The target is a putative lumazine-binding protein from Palleronia, or possibly one domain of it. Its binding site is a largely helical surface, bordered by the N-terminus and by a loop and strands near the C-terminus. The binder is a nanobody. Every structure and binding outcome here is a computed prediction, with no measured affinity behind it.

Target sequence: MGAEDAARATLEQFIDATARRDLSLMRSLFHADAAFSGRLGQREVVGSIYPFFDHLAQNEVYSTYAARIVALSAAPGCAGARLEQRELFGATWDTFLHLRDGPEGWQITAMLSCPRA

Starting nanobody: EVQLQASGGGLVQAGGSLRLSCAASRSIDNRIRDGWYRQAPGKQRELVASIINGRNKLYPDSVKGRFAISRDNAENTVYLQMNSLKPEDTAVYYCNTFVSPEENFWGQGTQVTVSS

Structure prediction before any mutation:
């Protein structure tokens, strides 16, 4: 199984976990020290992933949520992706993710969320 | 259509082991995620093990090192080996296989009770 396939499978689980607000699945997809930057509600955040998990826990995701992988670039053990996430927290987002294959398997190590106007 | 049957639960003393099985009624192609969840009374359902893309095995910290997920394709069965069980592991355990948003299969639960 190649790096692109492994990264894509992880991204599909990120999308599913978002759609169903599956917090335990979502947490398992991230490295414990993963970073987040972007907007959460009315705040700009640069720091750890945990404010994002809290935000997902406190805000609804409706059945109109839809996402797609706009771009995925993979190398051995590493990947970067851009997702479009629509109908999420009242907005559409460009979400950038870094992934790597570590001792515990492929996990997301960084997330950047940018709202579209 | 595909049905998942979870089994292997029961009553066990703290420190003991159990092996849960999740048998699919037919072969499932393109399994993206196989997983086990648990839910205790009054608590949210939580993931305790997953295999993503047939390879990535992921566990939350609460069970890491004690639980192991595996898959036997010839038997169309996913297993959860649970060792060093603690009373807080008491819950109904559910298996799940994700192929696509439209083909996201769940088994009925099997009760695991760990006595002190």
């Amino acid at each position: 199984m190649g790096a692109e396939d492994a990264a894509r499978a992880t991204l599909e689980q990120f999308i599913d976990a978002t759609a169903r607000r599956d917090l335990s699945l979502m947490r398992s997809l991230f490295h414990a020290d993963a970073a987040f930057s972007g907007r959460l509600g009315q705040r700009e955040v640069v720091g750890s992933i945990y404010p994002f998990f809290d935000h997902l826990a406190q805000n609804e995701v409706y059945s109109t949520y839809a996402a797609r992988i706009v771009a995925l670039s993979a190398a051995p053990g590493c990947a970067g992706a851009r997702l479009e996430q629509r109908e999420l927290f009242g907005a559409t987002w460009d979400t950038f993710l870094h992934l790597r294959d570590g001792p515990e398997g492929w996990q997301i190590t960084a997330m950047l969320s940018c709202p579209r106007a | 259509e595909v049905q998942l049957q979870a089994s292997g639960g029961g009553l066990v003393q703290a420190g003991g082991s159990l092996r849960l099985s999740c048998a699919a009624s037919r072969s499932i192609d393109n399994r993206i995620r196989d997983g086990w969840y648990r839910q205790a009374p009054g608590k949210q359902r939580e993931l305790v093990a997953s295999i993503i893309n047939g390879r990535n095995k992921l566990y939350p910290d609460s069970v890491k090192g004690r639980f192991a997920i595996s898959r036997d394709n010839a038997e169309n069965t996913v297993y959860l080996q649970m060792n060093s069980l603690k009373p807080e592991d008491t819950a109904v355990y559910y298996c799940n296989t994700f192929v696509s948003p439209e083909e996201n299969f769940w088994g009925q639960g099997t009760q695991v009770t760990v006595s002190s």

Numbering is sequential along each chain rather than following an antibody scheme, and all mutations are in the binder. In the starting model, binder Arg33 in CDR1 forms a salt bridge with target Asp16 and a hydrogen bond to target Gln13. Framework residues meet target Asp22, Ser24 and Leu25, while CDR2 reaches from target Met1 and Ala9 to target Trp106.

## Mutant 1: positions 55 and 98

Arg55Gln/Phe98Ala is expected to be a much weaker binder than the starting design. Originally, Arg55 in CDR2 lies against target Met1, and Phe98 in CDR3 against target Asp16. Both side chains shrink, one losing its charge and the other its ring. The mutant has no reliable pose, and either change could be responsible.

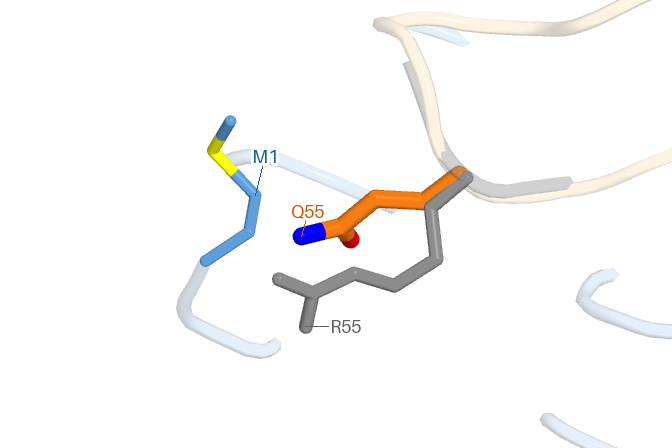
Arg55Gln near target Met1, overlaid on the earlier pose, with the old side chain gray, the new one orange and target residues blue. Dashes in these pictures mark polar contacts in a single prediction; the text goes by what most predictions agree on, which may be fewer bonds.

## Mutant 2: positions 53 and 98

With Asn53Thr/Phe98Gln, the modelled interaction gets far weaker. Asn53 in CDR2 had touched target Met1 and Ala9, but the new contacts are uncertain. Both mutants so far remove the ring at 98, which suggests that it matters, although neither isolates it.

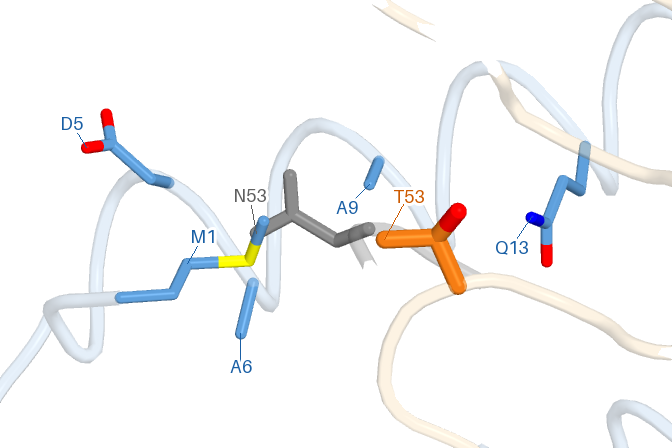
Asn53Thr with target Met1, Asp5, Ala6, Ala9 and Gln13.

## Mutant 3: position 52

Ile52Tyr greatly weakens the predicted interaction. Ile52 in CDR2 sits against Ala9 and Gln13 on a target helix. The mutant cannot be placed with confidence, perhaps because a long, rigid ring does not fit where the compact isoleucine does.

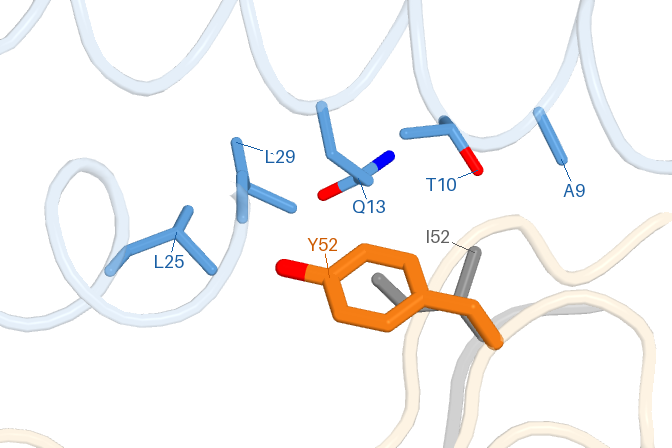
Ile52Tyr overlaid on the earlier pose, near target Ala9, Gln13 and Leu25.

## Mutant 4: position 55

Arg55Lys is predicted to bind much more weakly. Lysine keeps the positive charge, yet no dependable pose emerges. Arginine's length or its flat guanidinium group may matter, though its contact with target Met1 hardly explains so large a loss.

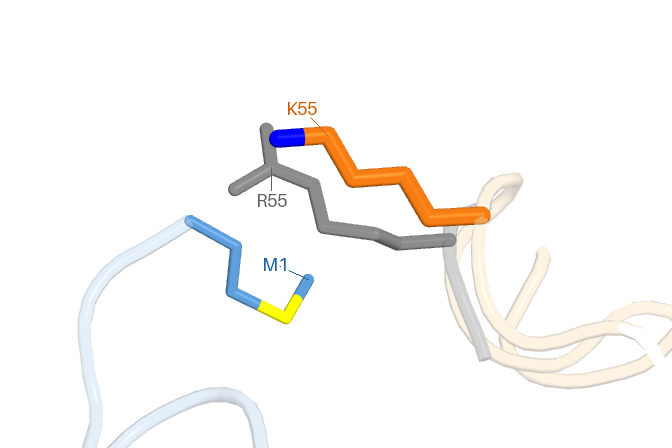
Arg55Lys beside target Met1.

## Mutant 5: position 56

The modelled interaction becomes far weaker with Asn56Gln. Asn56 in CDR2 rests against target Gly105 and Trp106 and hydrogen-bonds to the latter's backbone. Glutamine offers the same amide one carbon farther out. Its placement is uncertain, but that extra reach may be too much so close to the target's main chain.

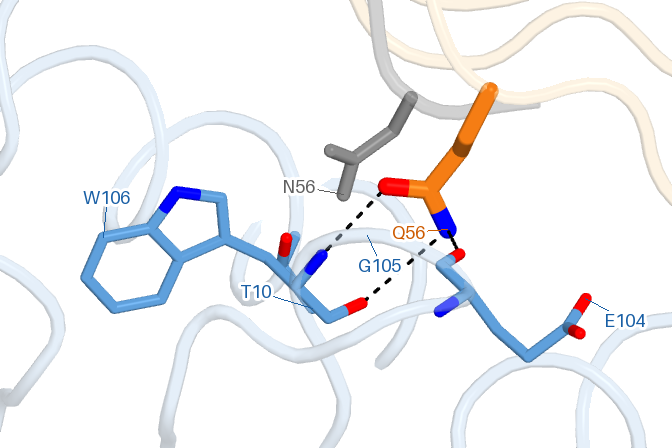
Asn56Gln with target Thr10, Glu104, Gly105 and Trp106.

## Mutant 6: position 56

Asn56Trp is also expected to be a far weaker binder. A bulky indole replaces the small amide beside target Gly105 and Trp106, and the pose is unresolved. Together with glutamine, this points to limited room.

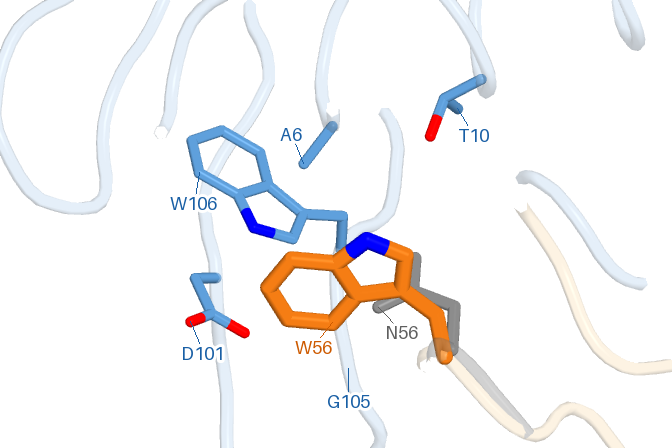
Asn56Trp overlaid on the earlier pose, near target Asp101, Gly105 and Trp106.

## Mutant 7: positions 32 and 33

For Ile32Arg/Arg33Ser, the predicted interaction is much weaker, with no trustworthy pose. Ile32 had covered target Ala9, while Arg33 engaged target Gln13, Asp16 and Leu25, despite the like charge of target Arg20 nearby. Serine cannot make the salt bridge, and arginine at 32 brings charge to a nonpolar contact. Either could account for the loss.

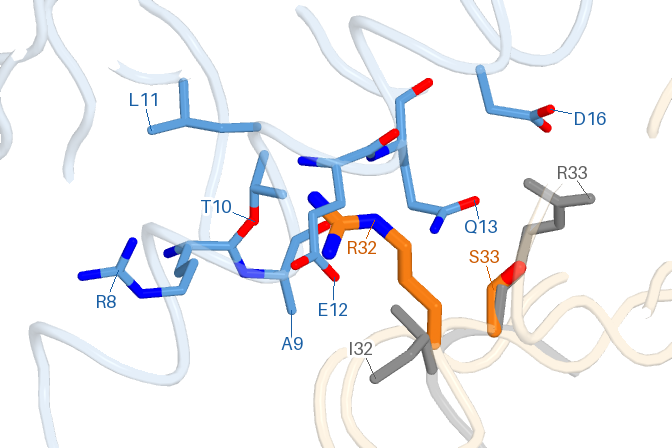
Ile32Arg/Arg33Ser overlaid on the earlier pose, near target Ala9, Glu12, Gln13 and Asp16.

## Mutant 8: position 53

Asn53Ser leaves the modelled interaction essentially unchanged. Where asparagine lay against target Met1 and Ala9, serine only grazes target Asp5 and Ala9. The amide therefore seems dispensable. The starting sequence remains the best design so far.

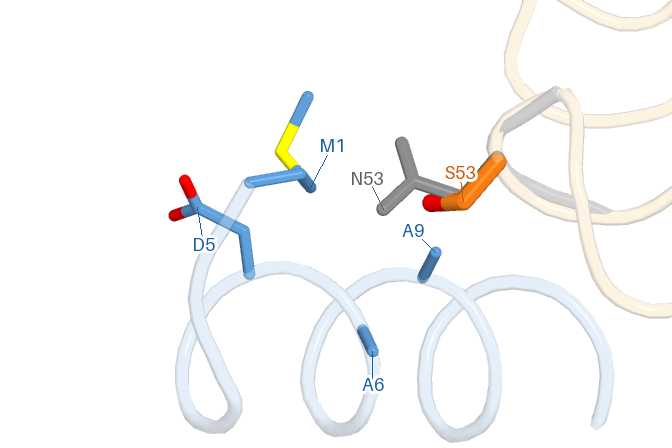
Asn53Ser with target Met1, Asp5, Ala6 and Ala9.

## Mutant 9: position 104

Asn104Arg is expected to bind far more weakly. Binder Asn104 in CDR3 makes only glancing contact with target Asp16 and Arg20. The mutant has no settled pose, but a long cation here might crowd the site or repel target Arg20.

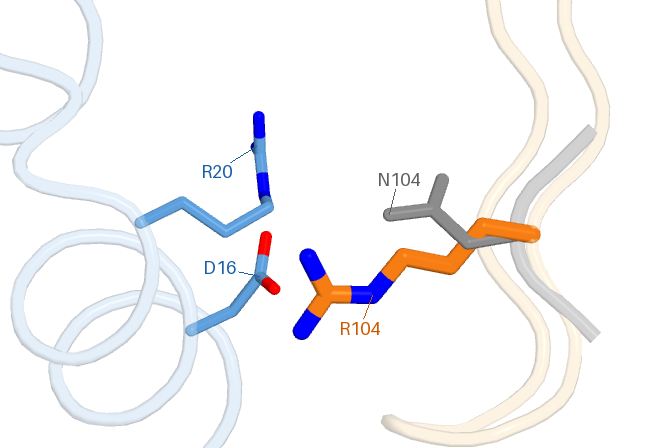
Asn104Arg overlaid on the earlier pose, beside target Asp16 and Arg20.

## Mutant 10: positions 53 and 98

With Asn53Leu/Phe98Tyr, the modelled interaction gets stronger. Leu53 keeps the contacts with target Met1 and Ala9 and adds target Asp5, while Tyr98 preserves a ring against target Asp16. Binder Asn56 loses its hydrogen bond to target Trp106. A nonpolar side chain plausibly suits the methionine and alanine, but the tyrosine may contribute too. Both mutations are carried forward in the new best design so far.

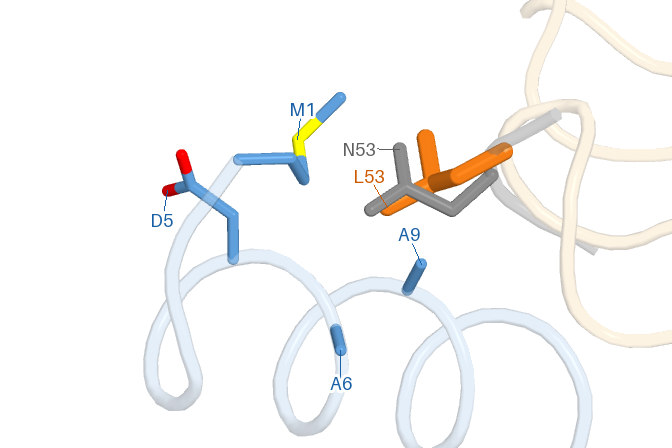
Asn53Leu with target Met1, Asp5, Ala6 and Ala9.

## Mutant 11: positions 56 and 58

Asn56Phe/Leu58Met is predicted to be a much weaker binder than the best design so far. The nanobody adopts a different pose. Position 56 leaves target Gly105 and Trp106 for target Ser48, Tyr50 and Pro51, and position 58 leaves target Ser28 to brush target Pro51. This fits the poor tolerance of larger residues at 56, although the methionine may share the blame.

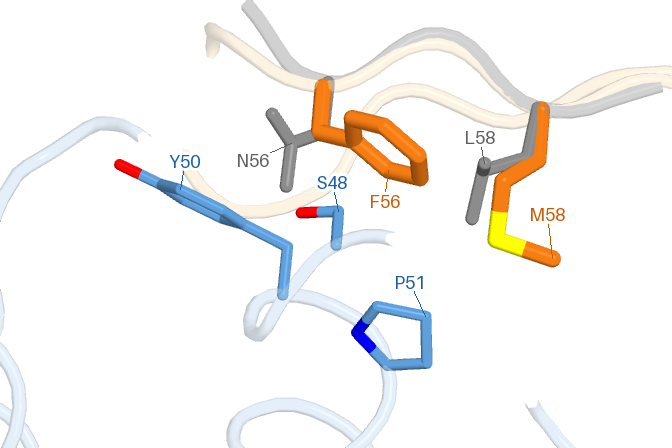
Asn56Phe/Leu58Met near target Ser48, Tyr50 and Pro51, with the old binder overlaid on the new pose.

## Mutant 12: positions 53 and 57

Leu53Val/Lys57Ser strengthens the predicted interaction. Valine gives up target Asp5 but retains target Met1 and Ala9. Lys57 only skimmed target Glu104, and serine has no persistent contact.

The larger changes occur nearby in CDR2. Binder Gly54 gains a main-chain hydrogen bond with target Trp106, and binder Arg55 bonds to the backbones of target Ser28 and Trp106. Meanwhile, binder Ile52, Arg55 and Asn56 lose their packing with target Ala9, Met1 and Trp106, respectively. The gain may come from the loop settling differently, though neither mutation can be credited alone. Both are kept.

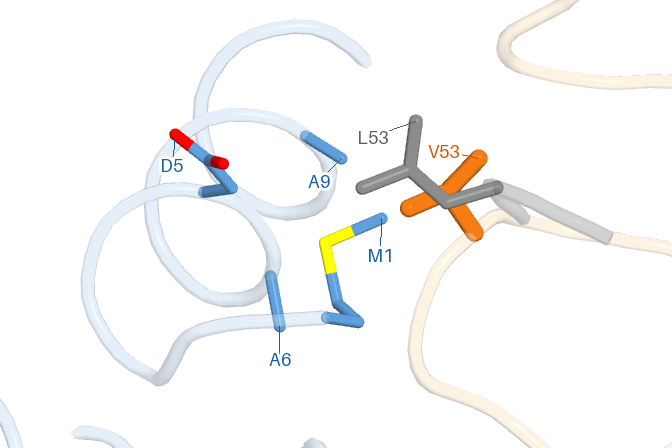
Leu53Val with target Met1, Asp5, Ala6 and Ala9.

## Mutant 13: position 58

Leu58Phe is expected to be a stronger binder. In the best design so far, Leu58 in CDR2 scarcely reaches target Ser28, whereas phenylalanine lies firmly against it. The broad ring probably fills space beside this small residue, outweighing a lost contact between binder Arg55 and target Gln107. Phe58 is retained.

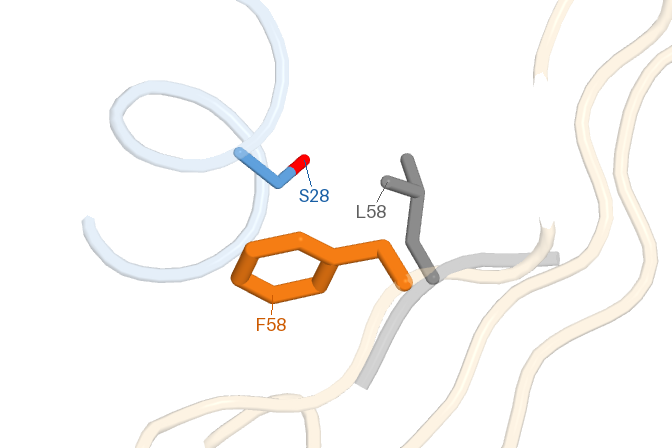
Leu58Phe beside target Ser28.

## Mutant 14: positions 53 and 58

Val53Gly/Phe58Ile makes the modelled interaction far weaker and leaves the pose uncertain. Glycine removes the side chain touching target Met1 and Ala9 and may loosen the loop. Isoleucine removes the ring at target Ser28. The two effects cannot be separated.

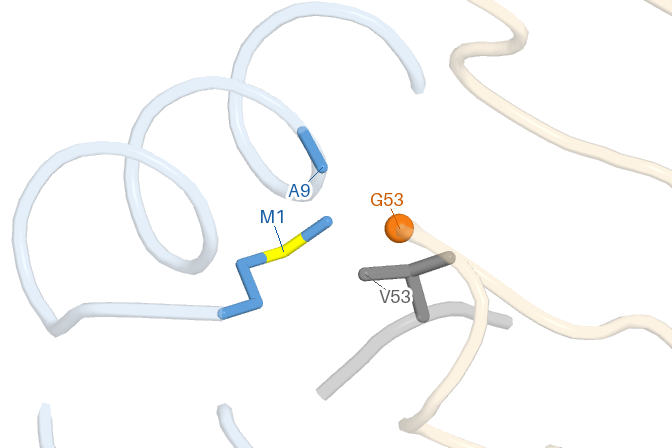
Val53Gly with target Met1 and Ala9.

## Mutant 15: position 104

Asn104Ala gives a much weaker predicted binder. In the best design so far, binder Asn104 hydrogen-bonds to target Asp16. Alanine has no side-chain donor and makes no lasting contact, so that bond appears valuable.

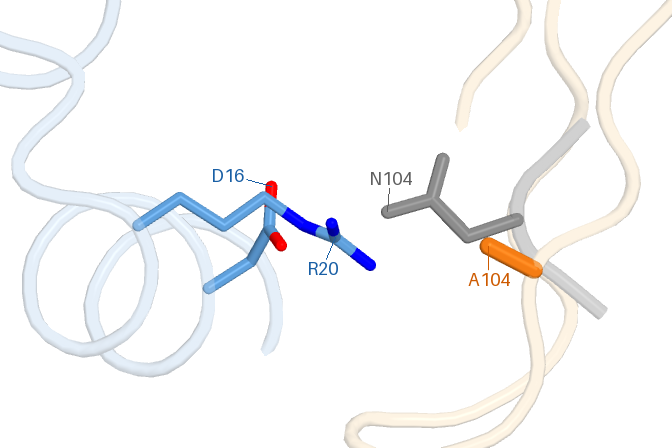
Asn104Ala beside target Asp16 and Arg20.

## Mutant 16: position 104

With Asn104Asp, the modelled interaction gets weaker, though less drastically than with alanine. Aspartate forms a salt bridge with target Arg20, and binder Ile32 gains contact with target Gln13. However, the hydrogen bond to target Asp16 gives way to two neighboring negative charges. A neutral amide seems to suit this oppositely charged pair better than either charge does.

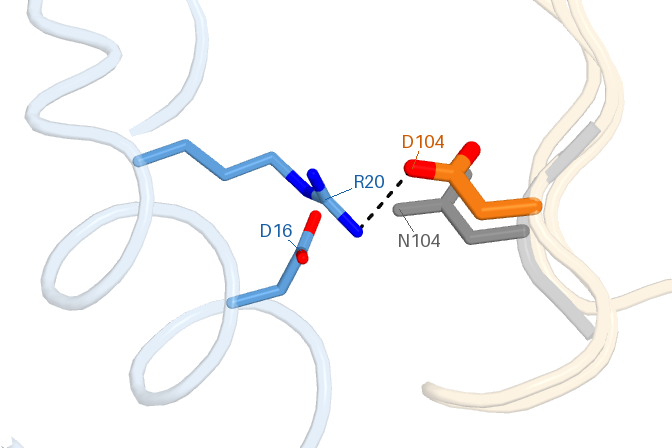
Asn104Asp beside target Asp16 and Arg20.

## What the target wants

The best design overall is mutant 13, which carries Asn53Val/Lys57Ser/Leu58Phe/Phe98Tyr relative to the start. It is expected to be a far stronger binder than the starting design, and its interface is confidently predicted.

Final nanobody: EVQLQASGGGLVQAGGSLRLSCAASRSIDNRIRDGWYRQAPGKQRELVASIIVGRNSFYPDSVKGRFAISRDNAENTVYLQMNSLKPEDTAVYYCNTYVSPEENFWGQGTQVTVSS

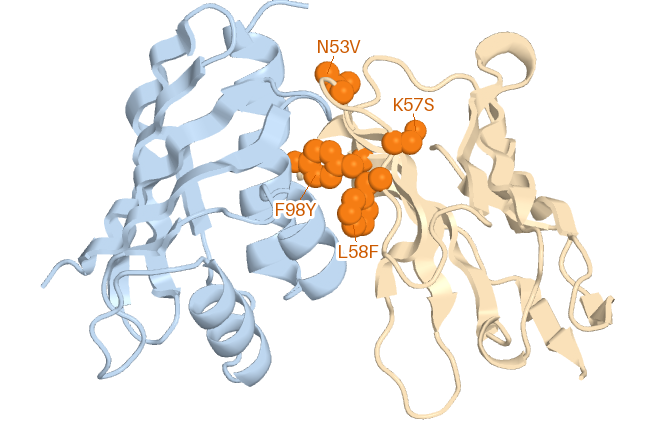
The final complex, with the target pale blue, the binder pale orange and side chains that differ from the start as orange spheres.

Around target Gln13 and Asp16, the predictions favor three binder residues: Arg33 for its salt bridge and hydrogen bond, an aromatic ring at 98, and a neutral hydrogen-bond donor at 104. Along the same helix they favor compact aliphatic side chains, with binder Ile32 at target Ala9, Ile52 at target Gln13, and Val53 at target Met1 and Ala9. The evidence for 32, 33, 98 and valine at 53 comes from paired mutations and is less direct.

The rest of CDR2 relies largely on the target's backbone. Binder Gly54, Arg55 and Asn56 hydrogen-bond to the main chain of target Trp106, Ser28 and Pro103/Glu104, respectively, while binder Phe58 covers target Ser28. Framework Tyr37 and Leu47, never mutated, hold target Asp22, Ser24 and Leu25.

The predictions disfavor a bulky ring at binder position 52, lysine in place of Arg55, larger side chains at 56, and either a charge or the loss of the amide at 104.